# Side-chain swaps in a nanobody against a Paracoccaceae ATP-binding protein

The target was an ATP-binding protein from Paracoccaceae, possibly just one domain of it.

Target sequence: MRDSFSVTFLASETEARERVCAVAQRLRRAGIATERAGEIELTLAEAVNNVVEHAYAGAAPGPVRLCCDLDGRRLGVRICDLGLALPEGRPPRGKAADLSCPRADLPEGGFGWFLIRAFASSVRYDRCRGRNVLALRFDL

Starting nanobody: EVQLVESGGGQVETGGSLRLSCQASGSLFDLFSVAWFRQRPGKEREFVATIIISSSIKTYGSSVKGRFTISRDNAKSTVYLQMNSLKPEDTAVYYCYAMQDLSDSWGQGTQVTVSS

Here is the predicted structure of the unmutated complex.
Amino acid sequence: MRDSFSVTFLASETEARERVCAVAQRLRRAGIATERAGEIELTLAEAVNNVVEHAYAGAAPGPVRLCCDLDGRRLGVRICDLGLALPEGRPPRGKAADLSCPRADLPEGGFGWFLIRAFASSVRYDRCRGRNVLALRFDL
Amino acid sequence: EVQLVESGGGQVETGGSLRLSCQASGSLFDLFSVAWFRQRPGKEREFVATIIISSSIKTYGSSVKGRFTISRDNAKSTVYLQMNSLKPEDTAVYYCYAMQDLSDSWGQGTQVTVSS
């Protein structure tokens, strides 16, 4: 069964959270195991949060499009925004969490990218006519 | 798919002003956002400004913030870019871009040339 959908939303913490939650619910309705849907939800939350914090630099939020393509074996997610390119033109490698640190000191961006790469089977970044496109793939 | 038509480009001296218009083929309320992009000579297309139609939230690229203003006229289905304090670096083809859930659309572009 193939299911493709997309939504546009404001790059705000509240709207980002709502849209990611809705994707996770749609995965569960499509029969994805609860644990796997949770991993994907957490991963998408980190990826979209990076867009919210970086693309528009904490200024007034701008538009984001989230495109999902689900089949019985894979989920593809493309996150498009109009904002700033990633600092090095690519996603960071990420940093594993240091469990000896207080939780308040954990690196949000570095840990988020570590998480994304741990749960996604691929991570690609492109700029297309001045827009950012972050593409994630998940094996189900 | 919405059609977008830009106008208002031309040649102006450093420090001058121009106002670009982007007219949409239908109601602006059918769109999530409208943005202006530009492509400077030898550069990739880059974000200039955007307006979220439902909320009128506006966001600007750092190189134009304070000099450029995006606005709209819903009755005319038109989005504007007021460009003040123009610099030679602002010389570019300016494009209107509209985003919807299932599609996006680009205008044909309008040339802005800022002379020294």

The target site was mostly strands and loops: Ser6 to Leu10, Ala59 to Arg65, Leu82 and an arginine-rich stretch from Arg127 to Arg131, plus Tyr56 on a helix. Numbering is sequential along each chain, with no antibody scheme.

All structures and outcomes here were computed, and none was checked by experiment. Each candidate was built on, and compared with, the best design so far, which I call the template.

## Candidate 1: S33T+I57L

Binder Ser33 in CDR1 rested against target Pro63, and Ile57 in CDR2 against target Leu10. When S33T+I57L went into the binder, predicted affinity held about level, so the template stayed. Both new residues kept those contacts, as conservative swaps often do, although binder Phe37 lost touch with target Arg131.

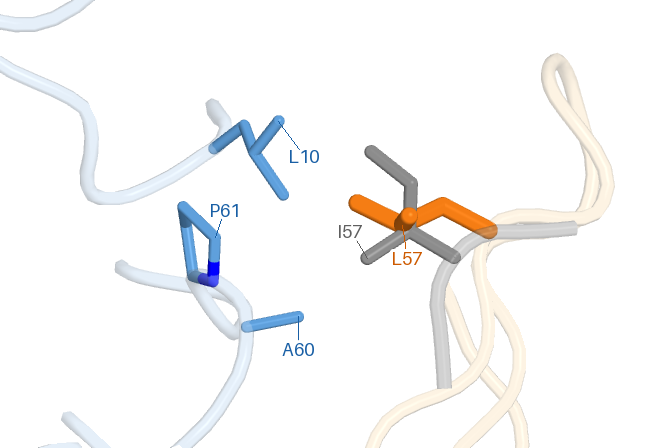
I57L beside target Leu10, Ala60 and Pro61, with the old side chain gray, the new one orange and target residues blue. These views use one predicted model apiece and draw its polar contacts as dashes; the text counts only contacts that most of the models share.

## Candidate 2: A35W+T50F

Binder Ala35 in CDR1 only grazed target Leu82, while Thr50 in CDR2 grazed target Pro63 and Leu82. With A35W+T50F applied, predicted binding was greatly reduced. No reliable complex emerged, perhaps because there was too little room for both aromatic rings.

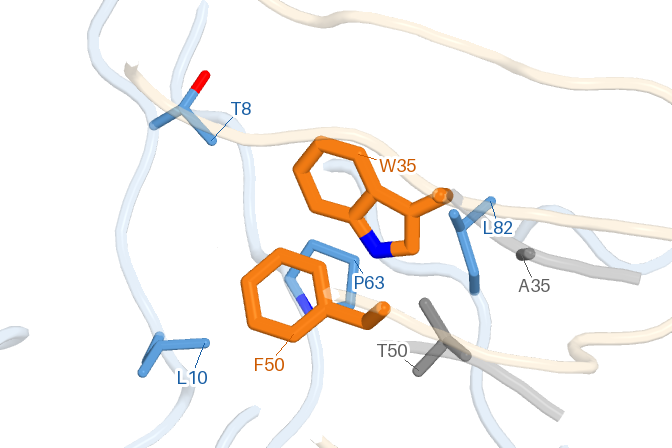
A35W+T50F with target Thr8, Leu10, Pro63 and Leu82.

## Candidate 3: S103G+D104L

In the binder's CDR3, the Ser103 backbone hydrogen-bonded to target Arg65, and Asp104 formed a salt bridge with target Arg131. I'd call S103G+D104L a heavy loser for predicted binding. The nanobody found no convincing placement. Leucine cannot pair with arginine's charge and glycine may have loosened the loop, but neither was tested alone.

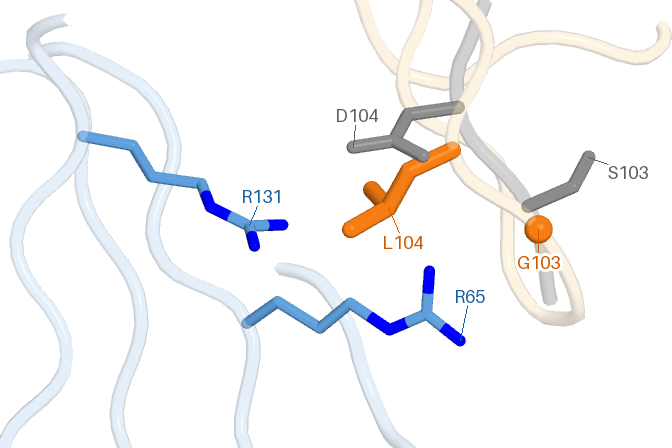
S103G+D104L with target Arg65 and Arg131.

## Candidate 4: I52T+Y97F

Binder Ile52 in CDR2 contacted target Leu10 and Pro63. Tyr97 in CDR3 lay against target Leu82 and Arg131, hydrogen-bonding to the latter. Given I52T+Y97F, the nanobody was expected to bind far worse. Its position became uncertain, possibly because threonine brought polarity to a greasy patch or because the tyrosine hydroxyl was gone.

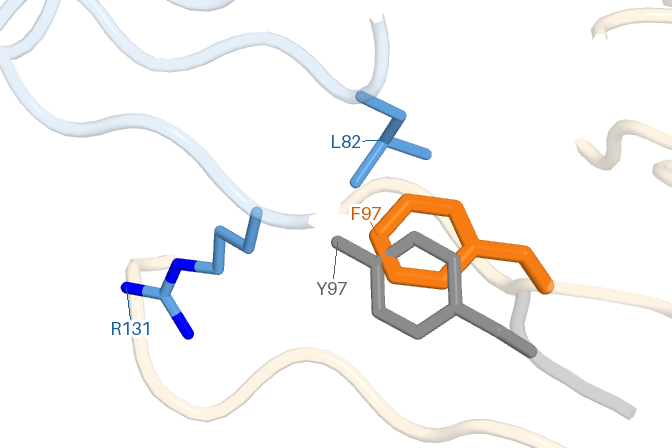
Y97F with target Leu82 and Arg131.

## Candidate 5: A35F+D101E

Binder Ala35 brushed target Leu82, and Asp101 in CDR3 hydrogen-bonded to target Ser6 and Thr8. For A35F+D101E, the computed binding verdict was strongly unfavorable. There was no dependable interface to inspect. Bulk at position 35 was again a suspect, though the longer glutamate could also have upset the hydrogen bonding.

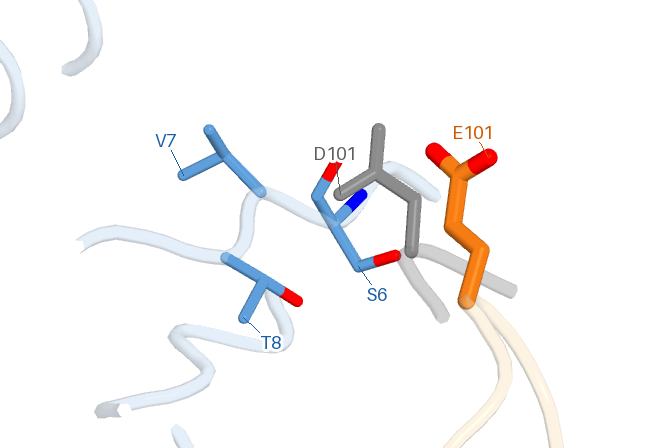
D101E with target Ser6, Val7 and Thr8.

## Candidate 6: T59R+S103P

Binder Thr59 in CDR2 touched target Tyr56 and hydrogen-bonded to the target backbone at Ala60 and Pro61. The binder's Ser103 backbone bonded to target Arg65. Binding was modelled for T59R+S103P, which hurt it badly and left the docking unresolved. Arginine may not have fitted threonine's niche, and proline may have distorted CDR3.

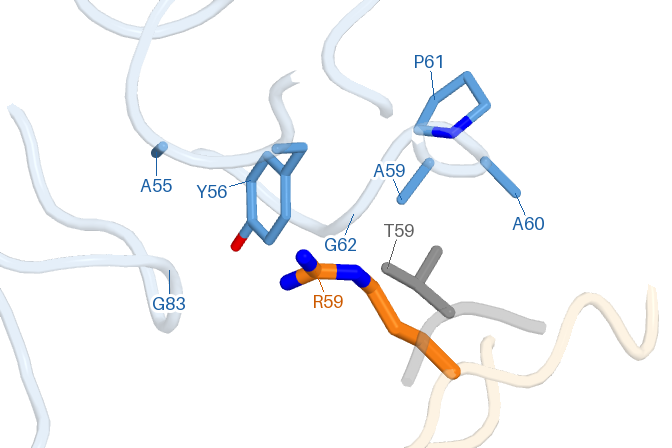
T59R amid target residues including Tyr56, Ala60 and Pro61.

## Candidate 7: I57V+L102T

Binder Ile57 leaned on target Leu10, while Leu102 in CDR3 scarcely reached target Ser6. When I57V+L102T went in, predicted affinity rose, and this became the template.

Val57 kept the Leu10 contact, Thr102 had no consistent partner, and binder Asp101 lost its backbone bond to target Ser6. These contacts did not explain the gain.

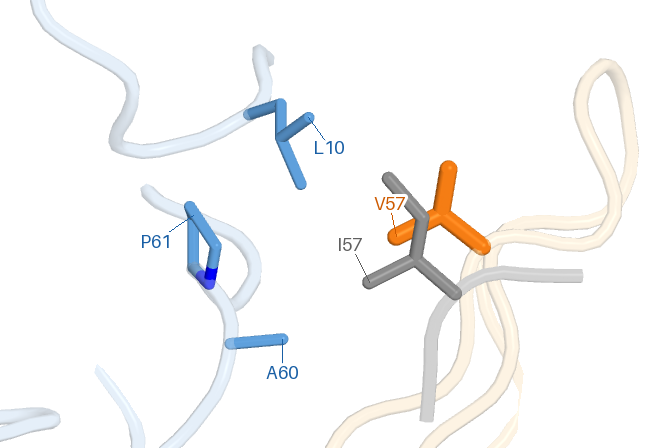
I57V with target Leu10, Ala60 and Pro61.

## Candidate 8: I52V+Q100L

Binder Ile52 sat against target Leu10 and Pro63, and Gln100 in CDR3 hydrogen-bonded through its backbone to target Arg65. With I52V+Q100L applied, modelled binding was enhanced, and both swaps were carried forward.

Leu100 preserved the backbone bond. Val52 kept Leu10 but let go of Pro63, which binder Thr50 now contacted. The smaller valine may have let CDR2 settle differently, though Leu100 could also have contributed.

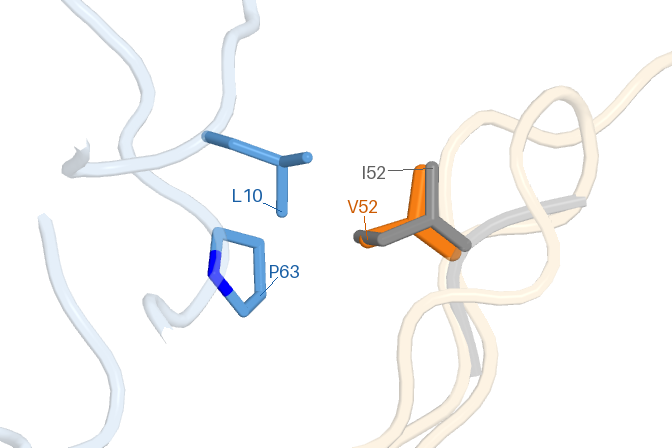
I52V with target Leu10 and Pro63.

## Candidate 9: S33R+V57I

Binder Ser33 touched target Pro63, and binder Val57 touched target Leu10. I'd call S33R+V57I a big loser for predicted binding. No trustworthy complex formed. Since isoleucine at 57 had been compatible with the starting interface, the long, charged arginine near Pro63 was the likelier cause.

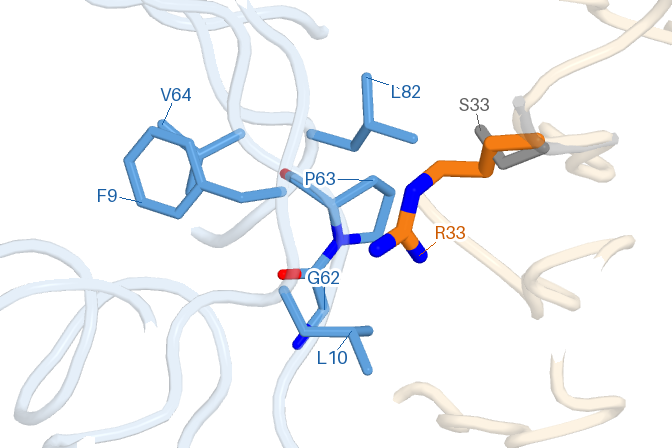
S33R overlaid on the template's pose, near target Phe9, Leu10, Pro63 and Leu82.

## Candidate 10: M99F+L100F

Binder Met99 in CDR3 nestled among target Thr8, Pro63, Arg65 and Leu82, while the neighboring Leu100 backbone bonded to Arg65. Given M99F+L100F, the nanobody was predicted to bind far worse. It could not be placed reliably, plausibly because a rigid ring could not fit where flexible methionine had.

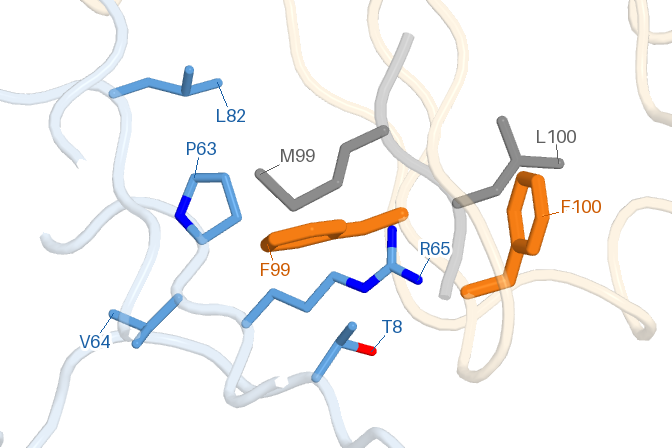
M99F+L100F with target Thr8, Pro63, Val64, Arg65 and Leu82.

## Candidate 11: F32H+D104Q

Binder Phe32 in CDR1 covered target Thr8, Phe9 and Pro63, and binder Asp104 paired with target Arg131. For F32H+D104Q, the predicted binding verdict was very unfavorable, with no clear binding geometry. Histidine is more polar than phenylalanine and glutamine lacks aspartate's charge, so either swap could have been responsible.

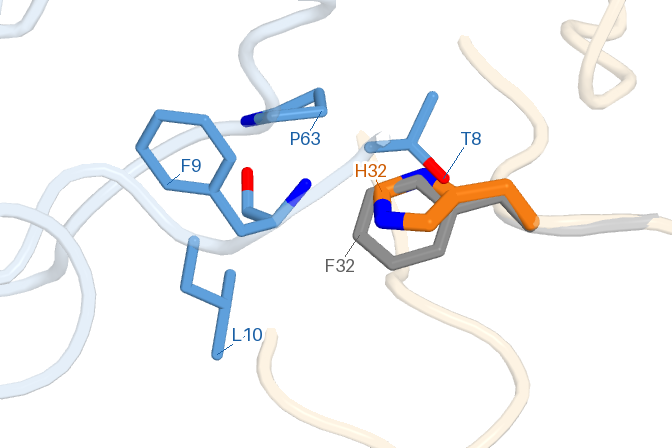
F32H overlaid on the template's pose, with target Thr8, Phe9, Leu10 and Pro63.

## Candidate 12: S33A+S103Y

Binder Ser33 contacted target Pro63, and binder Ser103 made its backbone bond to target Arg65. Binding was computed for S33A+S103Y, which helped it, making this the new template.

Ala33 stayed on Pro63, and binder Val52 regained its own contact there. Tyr103 lost the backbone bond and only skimmed Arg65. A small nonpolar residue may have suited the proline ring better, but the two swaps were never separated.

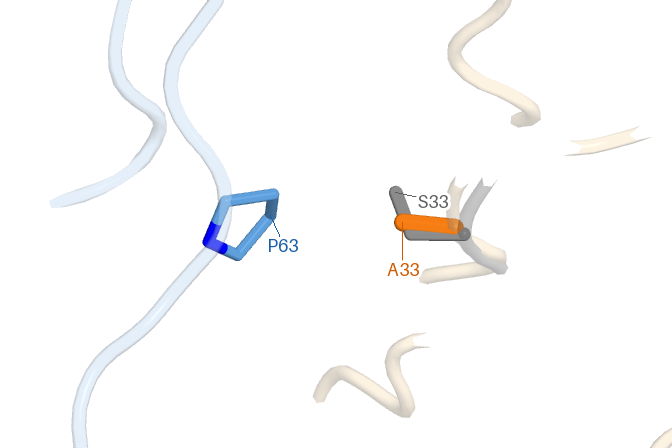
S33A with target Pro63.

## Candidate 13: L100F+D101P

The binder's Leu100 backbone bonded to target Arg65, and its Asp101 hydrogen-bonded to target Thr8. When L100F+D101P went in, predicted affinity fell.

Phe100 retained the backbone bond, but Pro101 made only glancing contact with target Ser6, Thr8 and Arg65. Binder Trp106 also came away from target Arg131. Losing that contact and the Thr8 bond probably contributed.

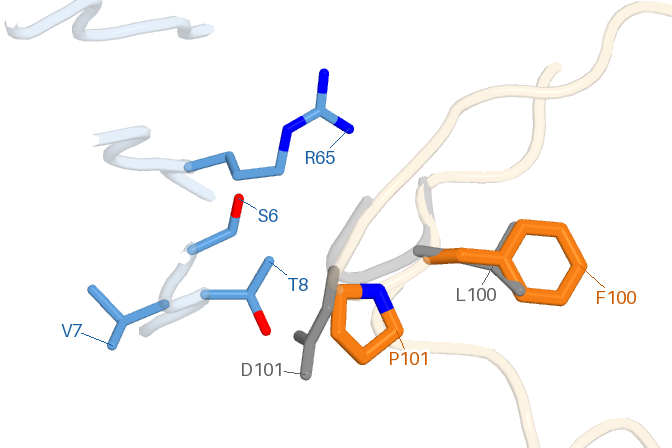
L100F+D101P with target Ser6, Val7, Thr8 and Arg65.

## Candidate 14: T59I+D101N

Binder Thr59 met target Tyr56 and bonded to the backbone of target Ala60 and Pro61, while binder Asp101 bonded to target Thr8. With T59I+D101N applied, expected binding was sharply reduced, and no credible interface remained. Isoleucine shares threonine's branching but lacks its hydroxyl, which I suspect mattered, although neutralizing Asp101 may have cost something too.

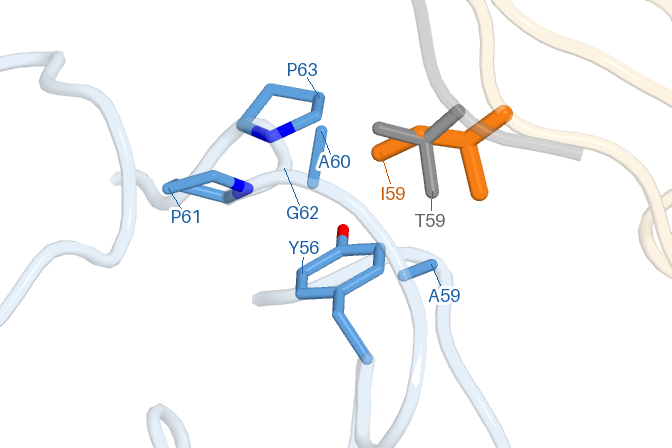
T59I with target Tyr56 and Ala59 through Pro63.

## Candidate 15: Y97R+Y103F

Binder Tyr97 lay against target Leu82 and Arg131, whereas binder Tyr103 hardly met target Arg65. I'd call Y97R+Y103F a severe loser for modelled binding. The complex was too uncertain to read. A positive charge beside target Arg131 seemed a likelier culprit than a missing hydroxyl at the interface's edge.

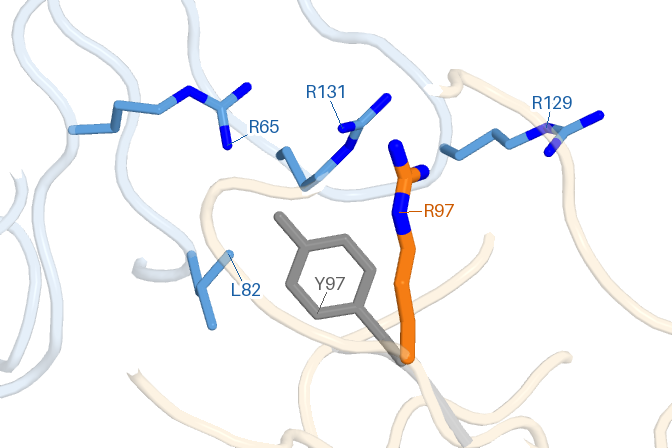
Y97R overlaid on the template's pose, with target Arg65, Leu82, Arg129 and Arg131.

## Candidate 16: L100Q+D101H

Binder Leu100 held target Arg65 through its backbone, and binder Asp101 hydrogen-bonded to target Thr8. Given L100Q+D101H, the nanobody was expected to bind worse.

Gln100 kept its bond, while His101 bonded to and pressed against Thr8 and added a backbone bond to Arg65. The contacts therefore did not account for the drop. Losing a negative charge near an arginine-rich surface was one possibility, and undoing Q100L another.

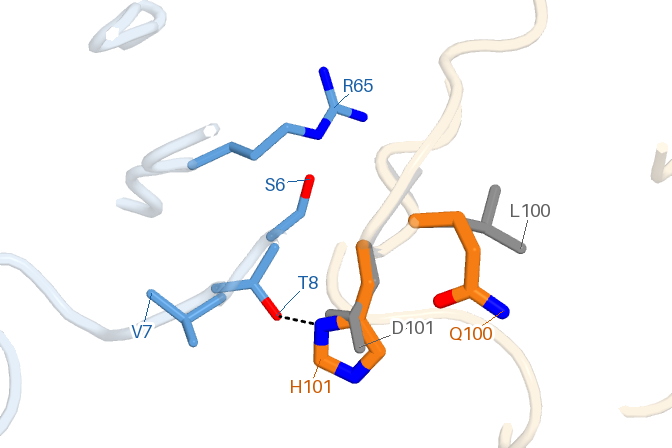
L100Q+D101H with target Ser6, Val7, Thr8 and Arg65.

## Candidate 17: F32N+L100F

Binder Phe32 rested on target Thr8, Phe9 and Pro63, and the binder's Leu100 backbone bonded to target Arg65. For F32N+L100F, the computed binding verdict was strongly unfavorable, with no well-defined complex. Phe100 had still allowed docking in candidate 13, which pointed toward loss of the Phe32 ring.

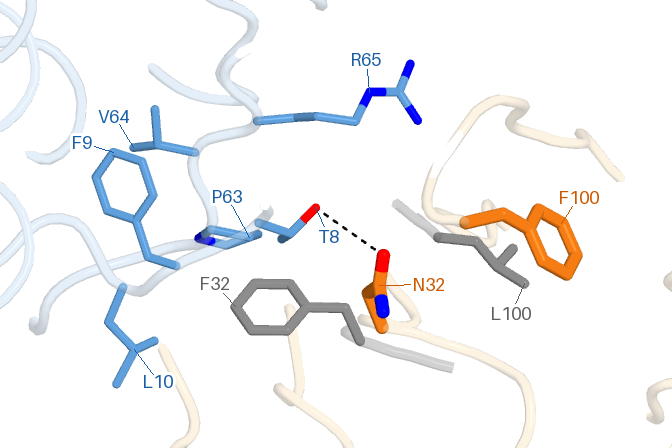
F32N+L100F with target Thr8 through Leu10 and Pro63 through Arg65.

## Candidate 18: F32W+T59N

Binder Phe32 contacted target Thr8, Phe9 and Pro63, and binder Thr59 engaged target Tyr56, Ala60 and Pro61. Binding was modelled for F32W+T59N, which hurt it greatly. No reliable arrangement appeared. Tryptophan may have been too large, or asparagine unable to reproduce threonine's hydrogen bonds.

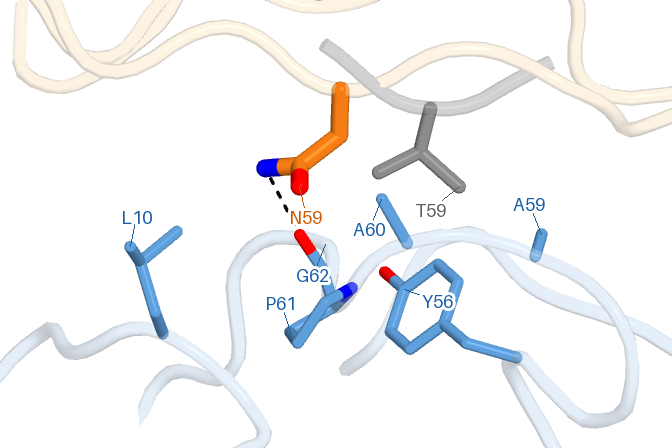
T59N with target Leu10, Tyr56 and Ala59 through Gly62.

## The best design and what the predictions favor

Candidate 12 was best overall, carrying S33A+I52V+I57V+Q100L+L102T+S103Y. It was predicted to bind far better than the starting nanobody, with a confidently modelled interface.

Final sequence: EVQLVESGGGQVETGGSLRLSCQASGSLFDLFAVAWFRQRPGKEREFVATIVISSSVKTYGSSVKGRFTISRDNAKSTVYLQMNSLKPEDTAVYYCYAMLDTYDSWGQGTQVTVSS

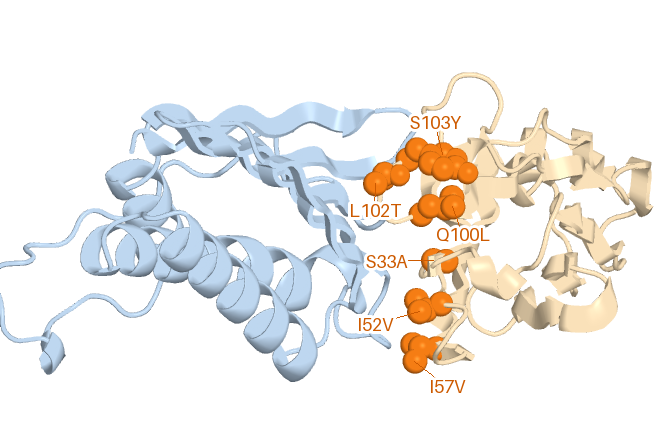
The final complex, with the target pale blue, the binder pale orange and side chains changed from the start as orange spheres.

The predictions favor a closely fitted, largely nonpolar surface over target Phe9, Leu10, Pro63 and Leu82. On the binder, that means phenylalanine at 32, flexible methionine at 99, a small residue at 33 and compact aliphatic residues at 52 and 57. Tyr97 and framework Phe37 and Phe47 cover target Leu82, while framework Trp106 lies against target Arg129 and Arg131.

Around that patch, they favor short polar side chains: binder Thr59 for the target backbone at Ala60 and Pro61, Asp101 for target Thr8, and Asp104 for salt bridges with target Arg65 and Arg131.

They argue against aromatic bulk at binder positions 35, 50 and 99, arginine at 33, 59 or 97, and replacing Phe32, Thr59 or either of those aspartates. Because every swap came paired with another, these single-position preferences remain inferences.